Ranked variants of a minibinder against a SEY1 homolog

The target is the GB1/RHD3-type G domain of the protein SEY1 homolog from Cryptosporidium hominis.

Target sequence: TLGFNVISILGCQSTGKSTLLNALFDTHFKVLDKLTSGYCQTTKGLWLGCGTESFNSPILIWDVEGTDSLERGEDRATFENRAALFSLAVSDCMILNIPLMNLTTYSSSNFGLLKTILNSWFSLKLDQNGITRGNIRKTTLLFAVRDITINDNDEMLGRKVVQILDLLWRQVAESQNSLGNQIPASFSDIFEVKVYGIPSLPNDYDGFKQVVAAIRYDLTTSILPKDYTRRIP

Starting binder sequence: MIRRLLEIFLRVLYIYLRLWLRNKDDPNVWVYFHVRFDGDLVHVVFFRIERRGGEYEIEFEPRVYSLN

Every structure and every effect on binding described here comes from computation, not experiment.

Is the R3->L/F33->Y/H34->Y variant a stronger binder than the starting design?

Prediction: No, it is far weaker. No reliable complex emerges. Originally, binder F33 rests on target W62, and binder H34 hydrogen-bonds to the target's K44 backbone. Extra bulk on this first strand may spoil the fit, though no mutation is isolated. The starting design remains the template, the running best on which each variant is built.

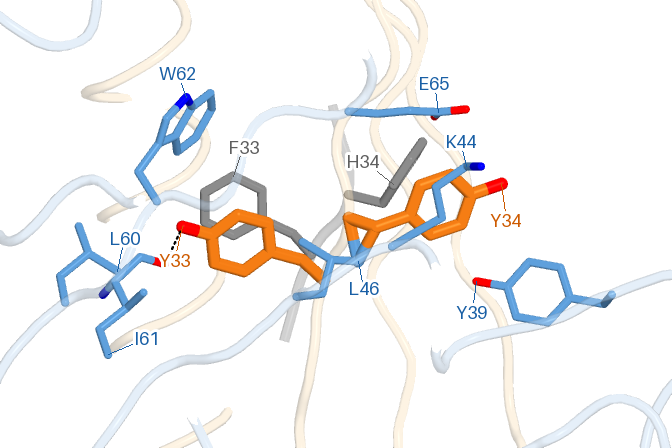
H34->Y/F33->Y near target K44, L46 and W62, with old side chains gray, new ones orange and target residues blue. Each close-up shows one of several predicted models, with close polar atoms joined by dashes; some don't hold up in repeat predictions, and the text doesn't count them.

How would you characterise the impact of Y16->I/Y32->F/Y56->M on the bound state?

Prediction: It is essentially unaltered. Binder I16 keeps target L48, binder F32 adds target T36 and W47, and binder M56 holds target L35 but loses V31. The hydrophobic gains and losses may cancel.

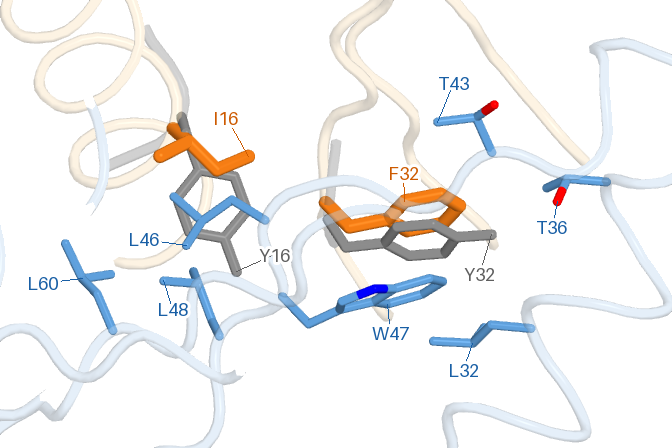
Y32->F/Y16->I with target L32, T36, W47 and L48.

Is I2->L/Y16->R a help, a hindrance, or neither for binding?

Prediction: Neither, really. On the binder's helix, L2 reaches beyond target L85 to L124 and D127, while binder R16 keeps target L48 and adds G49. Arginine's long hydrocarbon stem may stand in for the tyrosine ring.

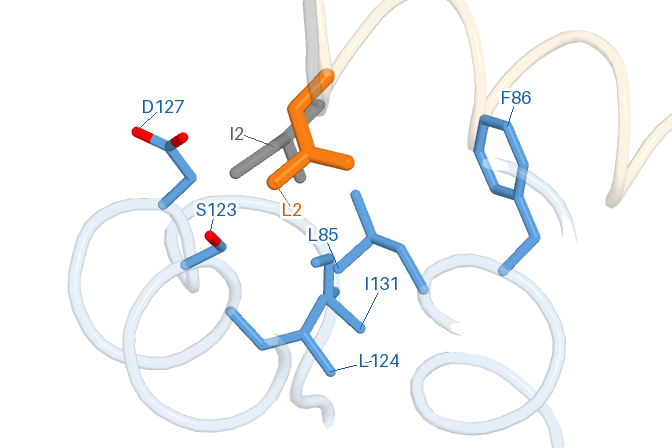
I2->L with target L85, L124 and D127.

Suppose someone swaps in Y16->W/L17->T/Y56->D. Is that an upgrade for binding?

Prediction: No, probably a downgrade. Binder W16 adds target C50 and L60, but binder T17 loses target F4 and binder D56 loses target V31. Placing polar groups against these greasy surfaces may cost more than the larger ring returns.

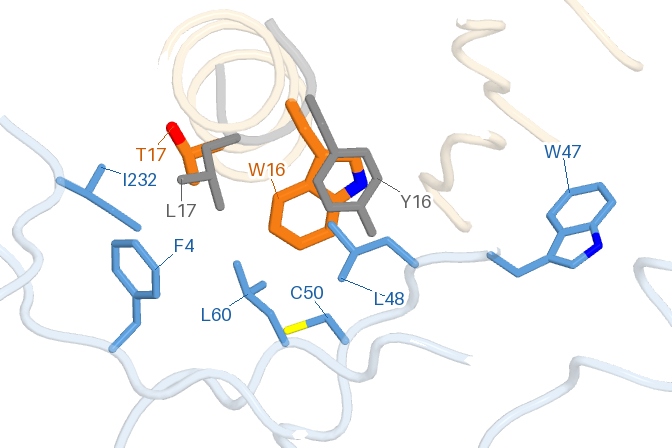
Y16->W/L17->T with target F4, L48, C50, L60 and I232.

Would I2->R/F9->V/W30->H strengthen the binder's grip?

Prediction: No, binding stays roughly where it is. Binder V9 still meets target F86 and V90. Binder R2 keeps target L85 but nears the like-charged R82, and binder H30 lets go of target H28 and L32. The contacts do not explain why this costs so little.

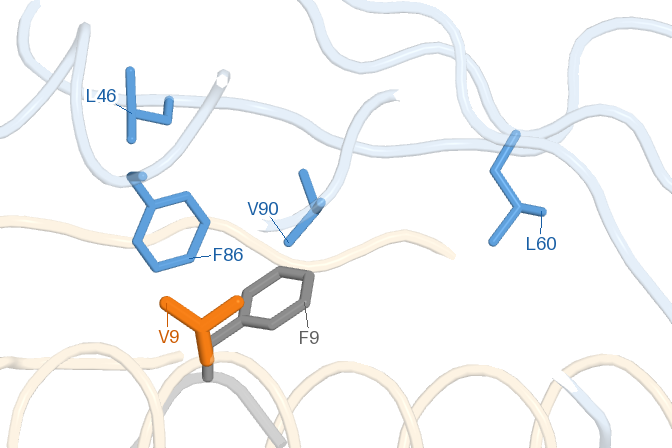
F9->V with target F86 and V90.

Is the L5->M/H34->T/F47->T variant a stronger binder?

Prediction: No, it is weaker. Its placement is uncertain. In the template, binder L5 touches target F86, binder H34 meets target C40 and G45, and binder F47 covers target T36, Y39 and C40. Threonines may be too short to replace those two rings.

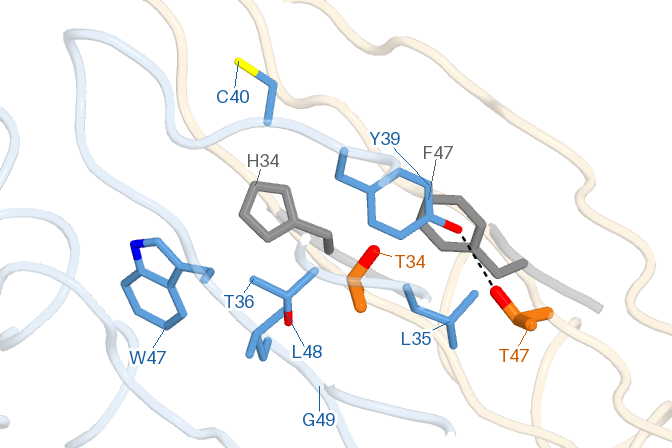
H34->T/F47->T with target T36, Y39 and C40.

What does M1->W/L21->F/L67->Q do to the bound state?

Prediction: It is slightly destabilised. The binder sits differently: its helix position 21 moves from target I232 to L124, its W1 meets target T52, and its Q67 has no lasting contact. With the whole arrangement shifted, the cause is unclear.

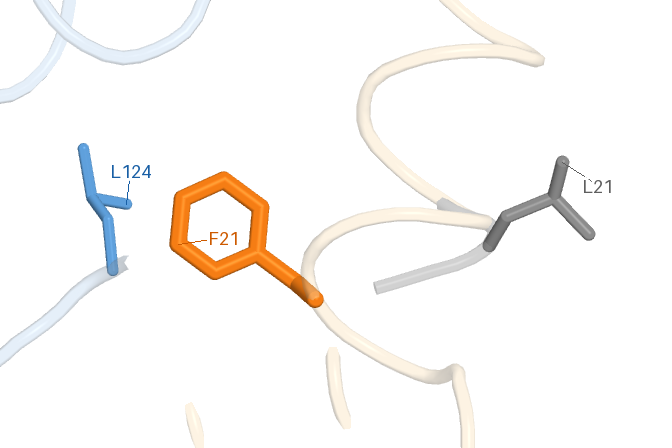
L21->F with target L124, the old binder overlaid on the new pose.

What is your verdict on L13->Q/Y16->V/W20->Y: a help, a hindrance, or neither?

Prediction: A large help. Binder L13 lies against target F4 and L60, whereas Q13 contacts target L48, L60 and W62 and hydrogen-bonds to W62. Binder V16 keeps target L48, and binder Y20 trades target P58 for T52. A polar partner for the target's tryptophan plausibly drives the gain, though glutamine is not tested alone. This variant becomes the template.

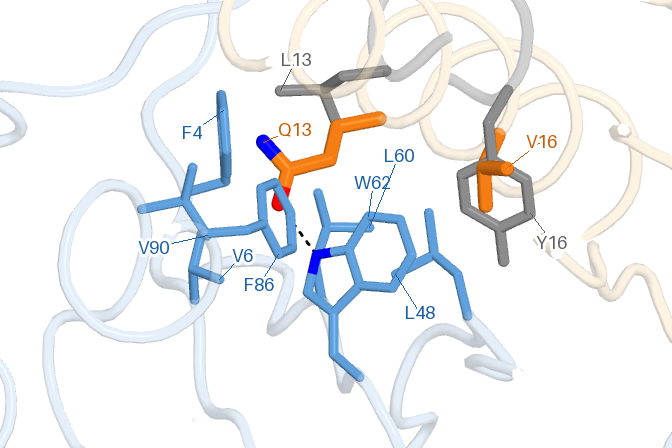
L13->Q/Y16->V with target F4, L48, L60 and W62.

Would swapping in F9->M/Y14->R/W30->R be an upgrade?

Prediction: No, more of a wash. Binder R30 gains a salt bridge to target D26, and binder R14 keeps target I232. However, binder M9 loses target L46 and binder Y32 loses its hydrogen bonds to target H28, perhaps offsetting the charge pair.

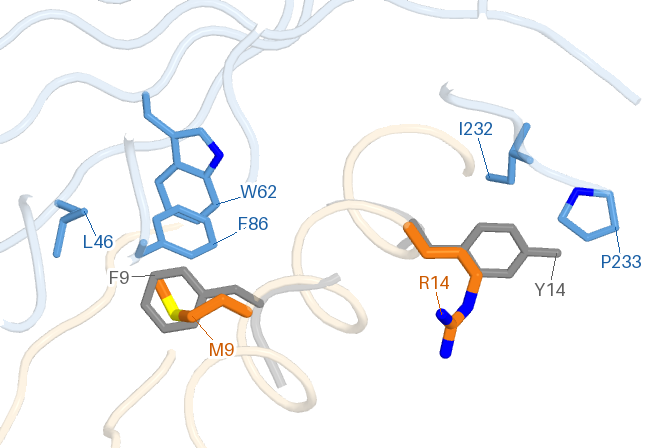
F9->M/Y14->R with target L46, W62, F86 and I232.

Would Y20->W/F33->A/R36->E strengthen how the binder grips the target?

Prediction: Yes, greatly. Binder W20 regains target P58, and binder A33 keeps the backbone hydrogen bond to target L48, which needs no ring. Where binder R36 only grazes the target, E36 hydrogen-bonds to the target's Q41 and T42 loop. A carboxylate may suit that loop's donors, and alanine may ease crowding, but their shares cannot be separated. All three mutations enter the template.

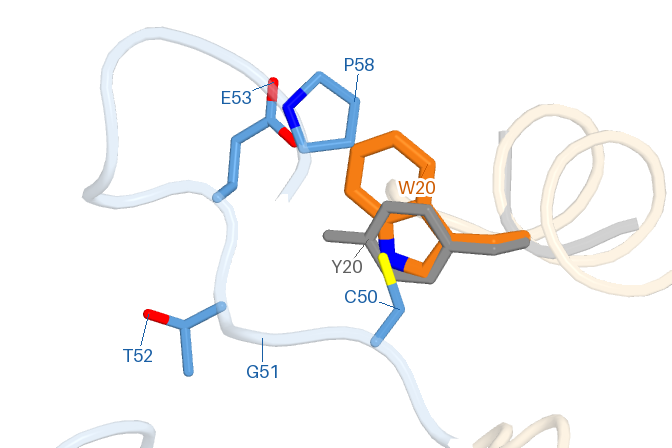
Y20->W with target C50, T52 and P58.

Is the F9->M/L17->F/W30->R variant a stronger binder?

Prediction: No, it binds about as well. Binder R30 again pairs with target D26, while binder M9 loses target L46 and binder F17 loses target I232. Reduced packing along the helix may balance the salt bridge.

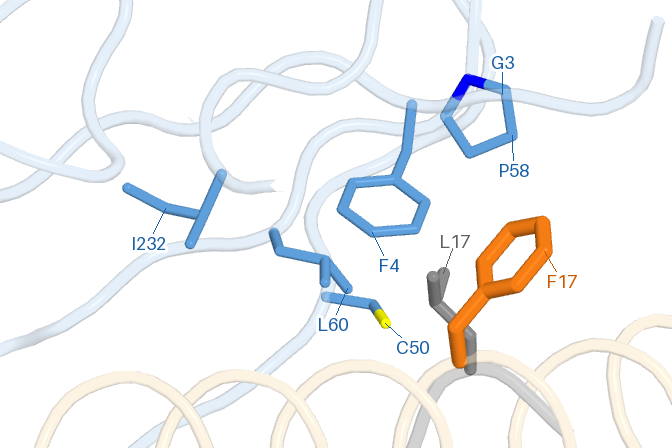
L17->F with target F4, P58, L60 and I232.

How does F9->M/H34->F affect the bound state?

Prediction: It is much the same. Binder M9 again gives up target L46. Binder F34 lacks histidine's hydrogen bond to the target's K44 backbone but lies against target C40, K44, G45 and W47, suggesting that ring packing can compensate.

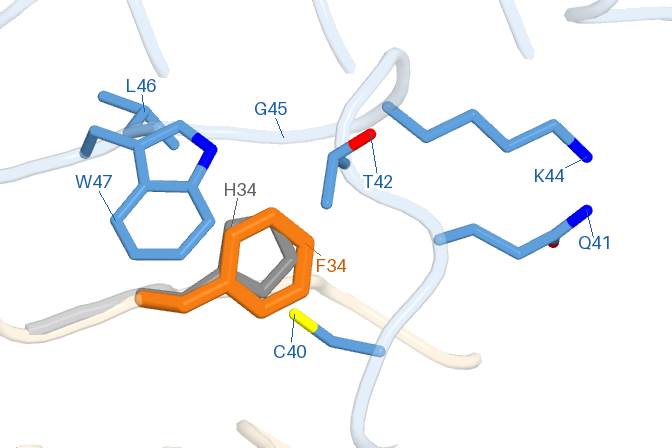
H34->F with target C40, K44, G45 and W47.

Does V12->I/L17->F/H43->R help binding, hinder it, or neither?

Prediction: Neither. Binder I12 settles against target W62, which valine only brushes, and binder R43 adds a hydrogen bond to target Q41. Binder F17 gains target L2 but loses L60 and I232, so the changes may simply trade off.

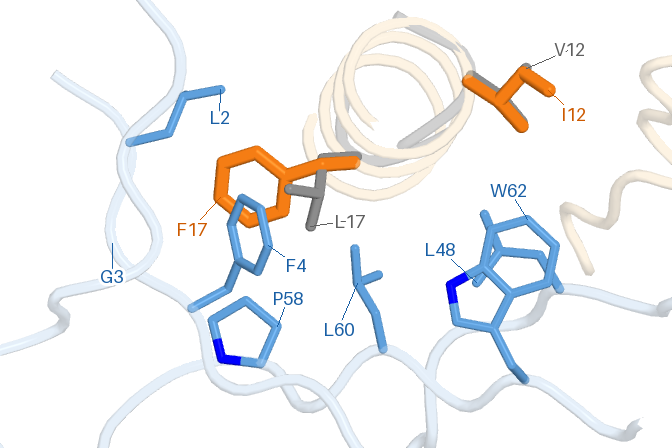
L17->F/V12->I with target L2, F4, P58 and W62.

Suppose V16->I/V31->A/Y56->I goes in. Is that an upgrade?

Prediction: No, a wash. Binder I16 keeps target L48, binder I56 keeps target L35, and binder position 31 stays marginal. These hydrophobic replacements appear to do the same jobs as before.

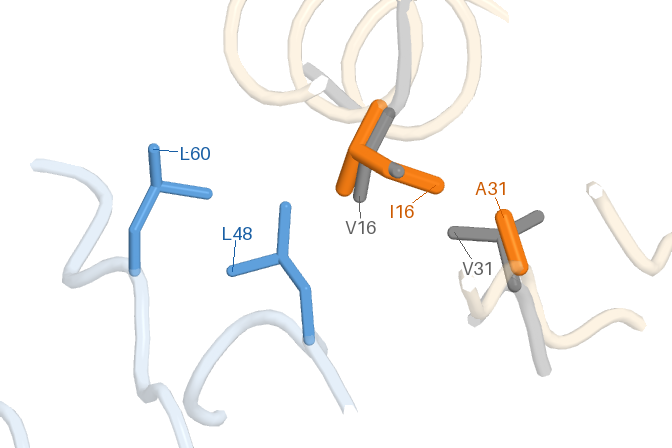
V16->I/V31->A with target L48 and L60.

Would H34->Y/D38->L tighten the grip?

Prediction: No, binding hardly moves. Binder Y34 keeps target C40 and W47, and hydrogen-bonds to target T42 and T43 instead of K44. Binder position 38 makes little contact either way. Tyrosine's acceptance here suggests that the first variant's trouble lies with its other mutations or its different template.

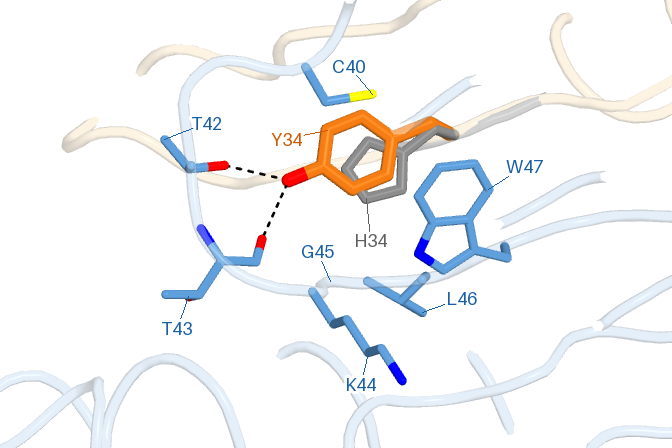
H34->Y with target C40, T42, T43 and W47.

Is the L6->I/A33->I/V35->W variant a stronger binder?

Prediction: No, it is far weaker. It finds no dependable position on the target. In the template, binder L6 is peripheral, while binder A33 and V35 pair backbone to backbone with target L48 and L46. Larger side chains could push these strands apart.

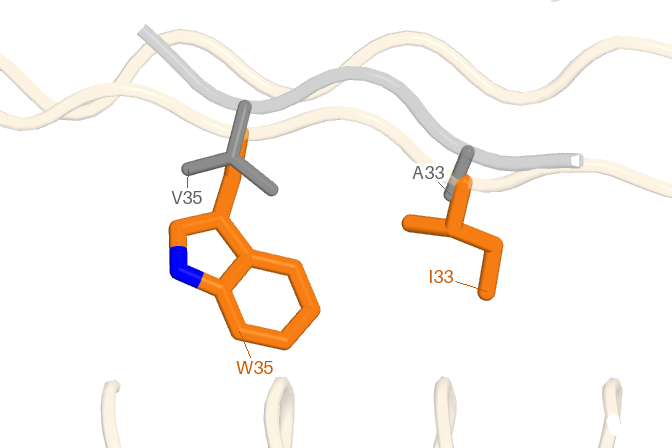
V35->W/A33->I, the old binder overlaid on the new pose, with no target residue near enough to draw.

How would you describe the effect of F9->N/V31->S/H34->T on the bound state?

Prediction: It is destabilised. Binder N9 hydrogen-bonds to the target's F86 backbone but loses target L46 and W62. Binder T34 loses target C40 and the bond to K44, while binder S31 remains marginal. Removing the two rings probably leaves these surfaces poorly covered.

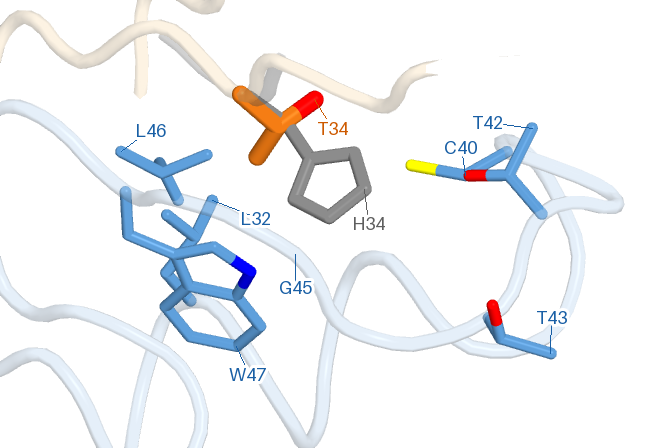
H34->T with target C40, G45 and W47.

Your verdict on L6->I/W20->Y/F47->Y: a help, a hindrance, or neither?

Prediction: Neither, really. Binder I6 gains packing against target L85 and A89, and binder Y20 keeps target C50 and P58. Binder Y47 retains target T36 and W47 but loses Y39 and C40, possibly cancelling the helix's gain.

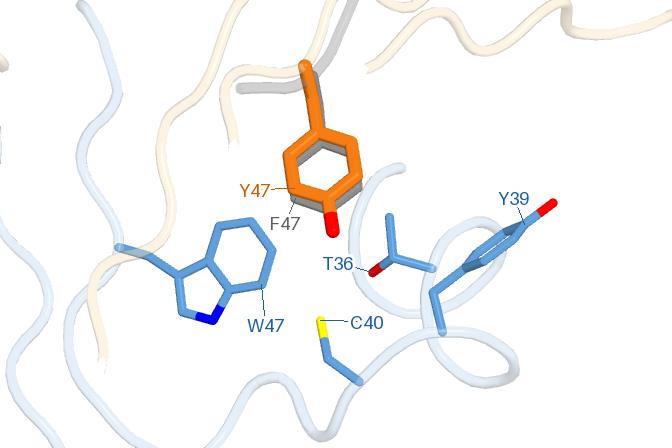
F47->Y with target T36, Y39, C40 and W47.

Suppose someone swaps in V16->F/W30->R. Is that an upgrade?

Prediction: Yes, an upgrade. Binder V16 touches only target L48, whereas F16 spreads across target L48, G49, C50 and L60. Binder R30 gives up target L32 but forms a salt bridge and a backbone contact with target D26. Earlier variants carrying R30 show no predicted gain, which points toward phenylalanine, although both also carry F9->M, which could mask a benefit. Both mutations are kept.

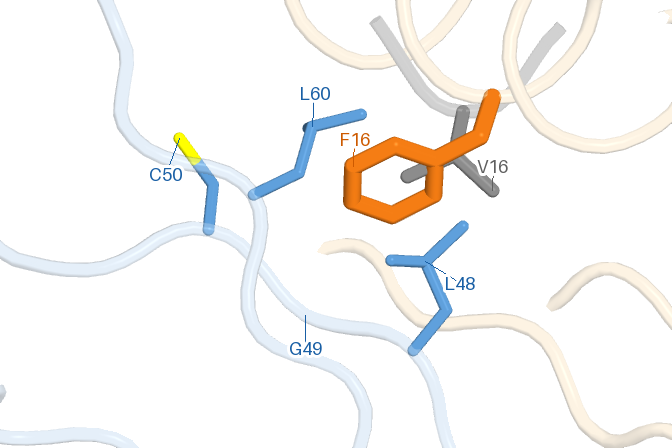
V16->F with target L48, G49, C50 and L60.

This last variant is the best overall, predicted to bind far better than the start. Its net mutations are L13->Q/Y16->F/W30->R/F33->A/R36->E.

Final binder sequence: MIRRLLEIFLRVQYIFLRLWLRNKDDPNVRVYAHVEFDGDLVHVVFFRIERRGGEYEIEFEPRVYSLN

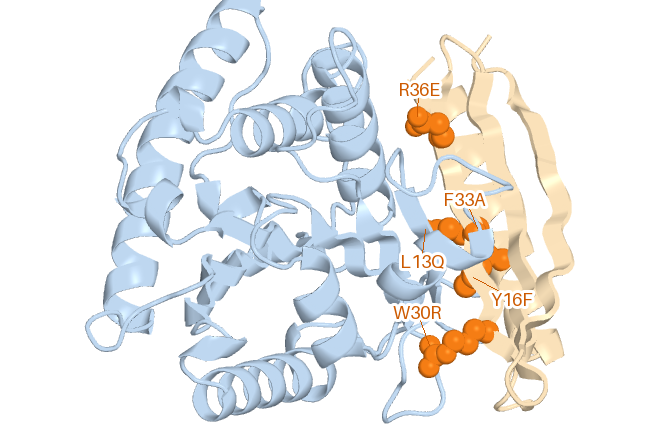
The final complex, with the target pale blue, the binder pale orange and side chains that differ from the start as orange spheres.

The predictions favor a binder strand that pairs with target L46 and L48 through compact residues, A33 and V35, with a ring between them at 34: histidine, phenylalanine or tyrosine. Charged residues flank this stretch. Binder R30 pairs with target D26, and binder E36, in the final model, pairs with target R72 despite lying near the like-charged E65.

Along the binder's helix, they favor Q13 as a hydrogen-bond partner for target W62, surrounded by hydrophobic side chains: F9 on target L46, W62 and F86, F16 on target L48 and L60, L17 on target F4, and W20 on target C50 and P58. Binder F47, I49, Y56, I58 and F60 cover the target's patch around L35 and Y39. Similar hydrophobic or aromatic residues are tolerated at binder positions 9, 17, 20, 47 and 56.

The predictions disfavor variants that enlarge binder positions 33 and 35, put threonine at 34 or 47, or place small polar residues at 9 and probably at 17 and 56. Each of these cautions is inferred from mutations made in combination.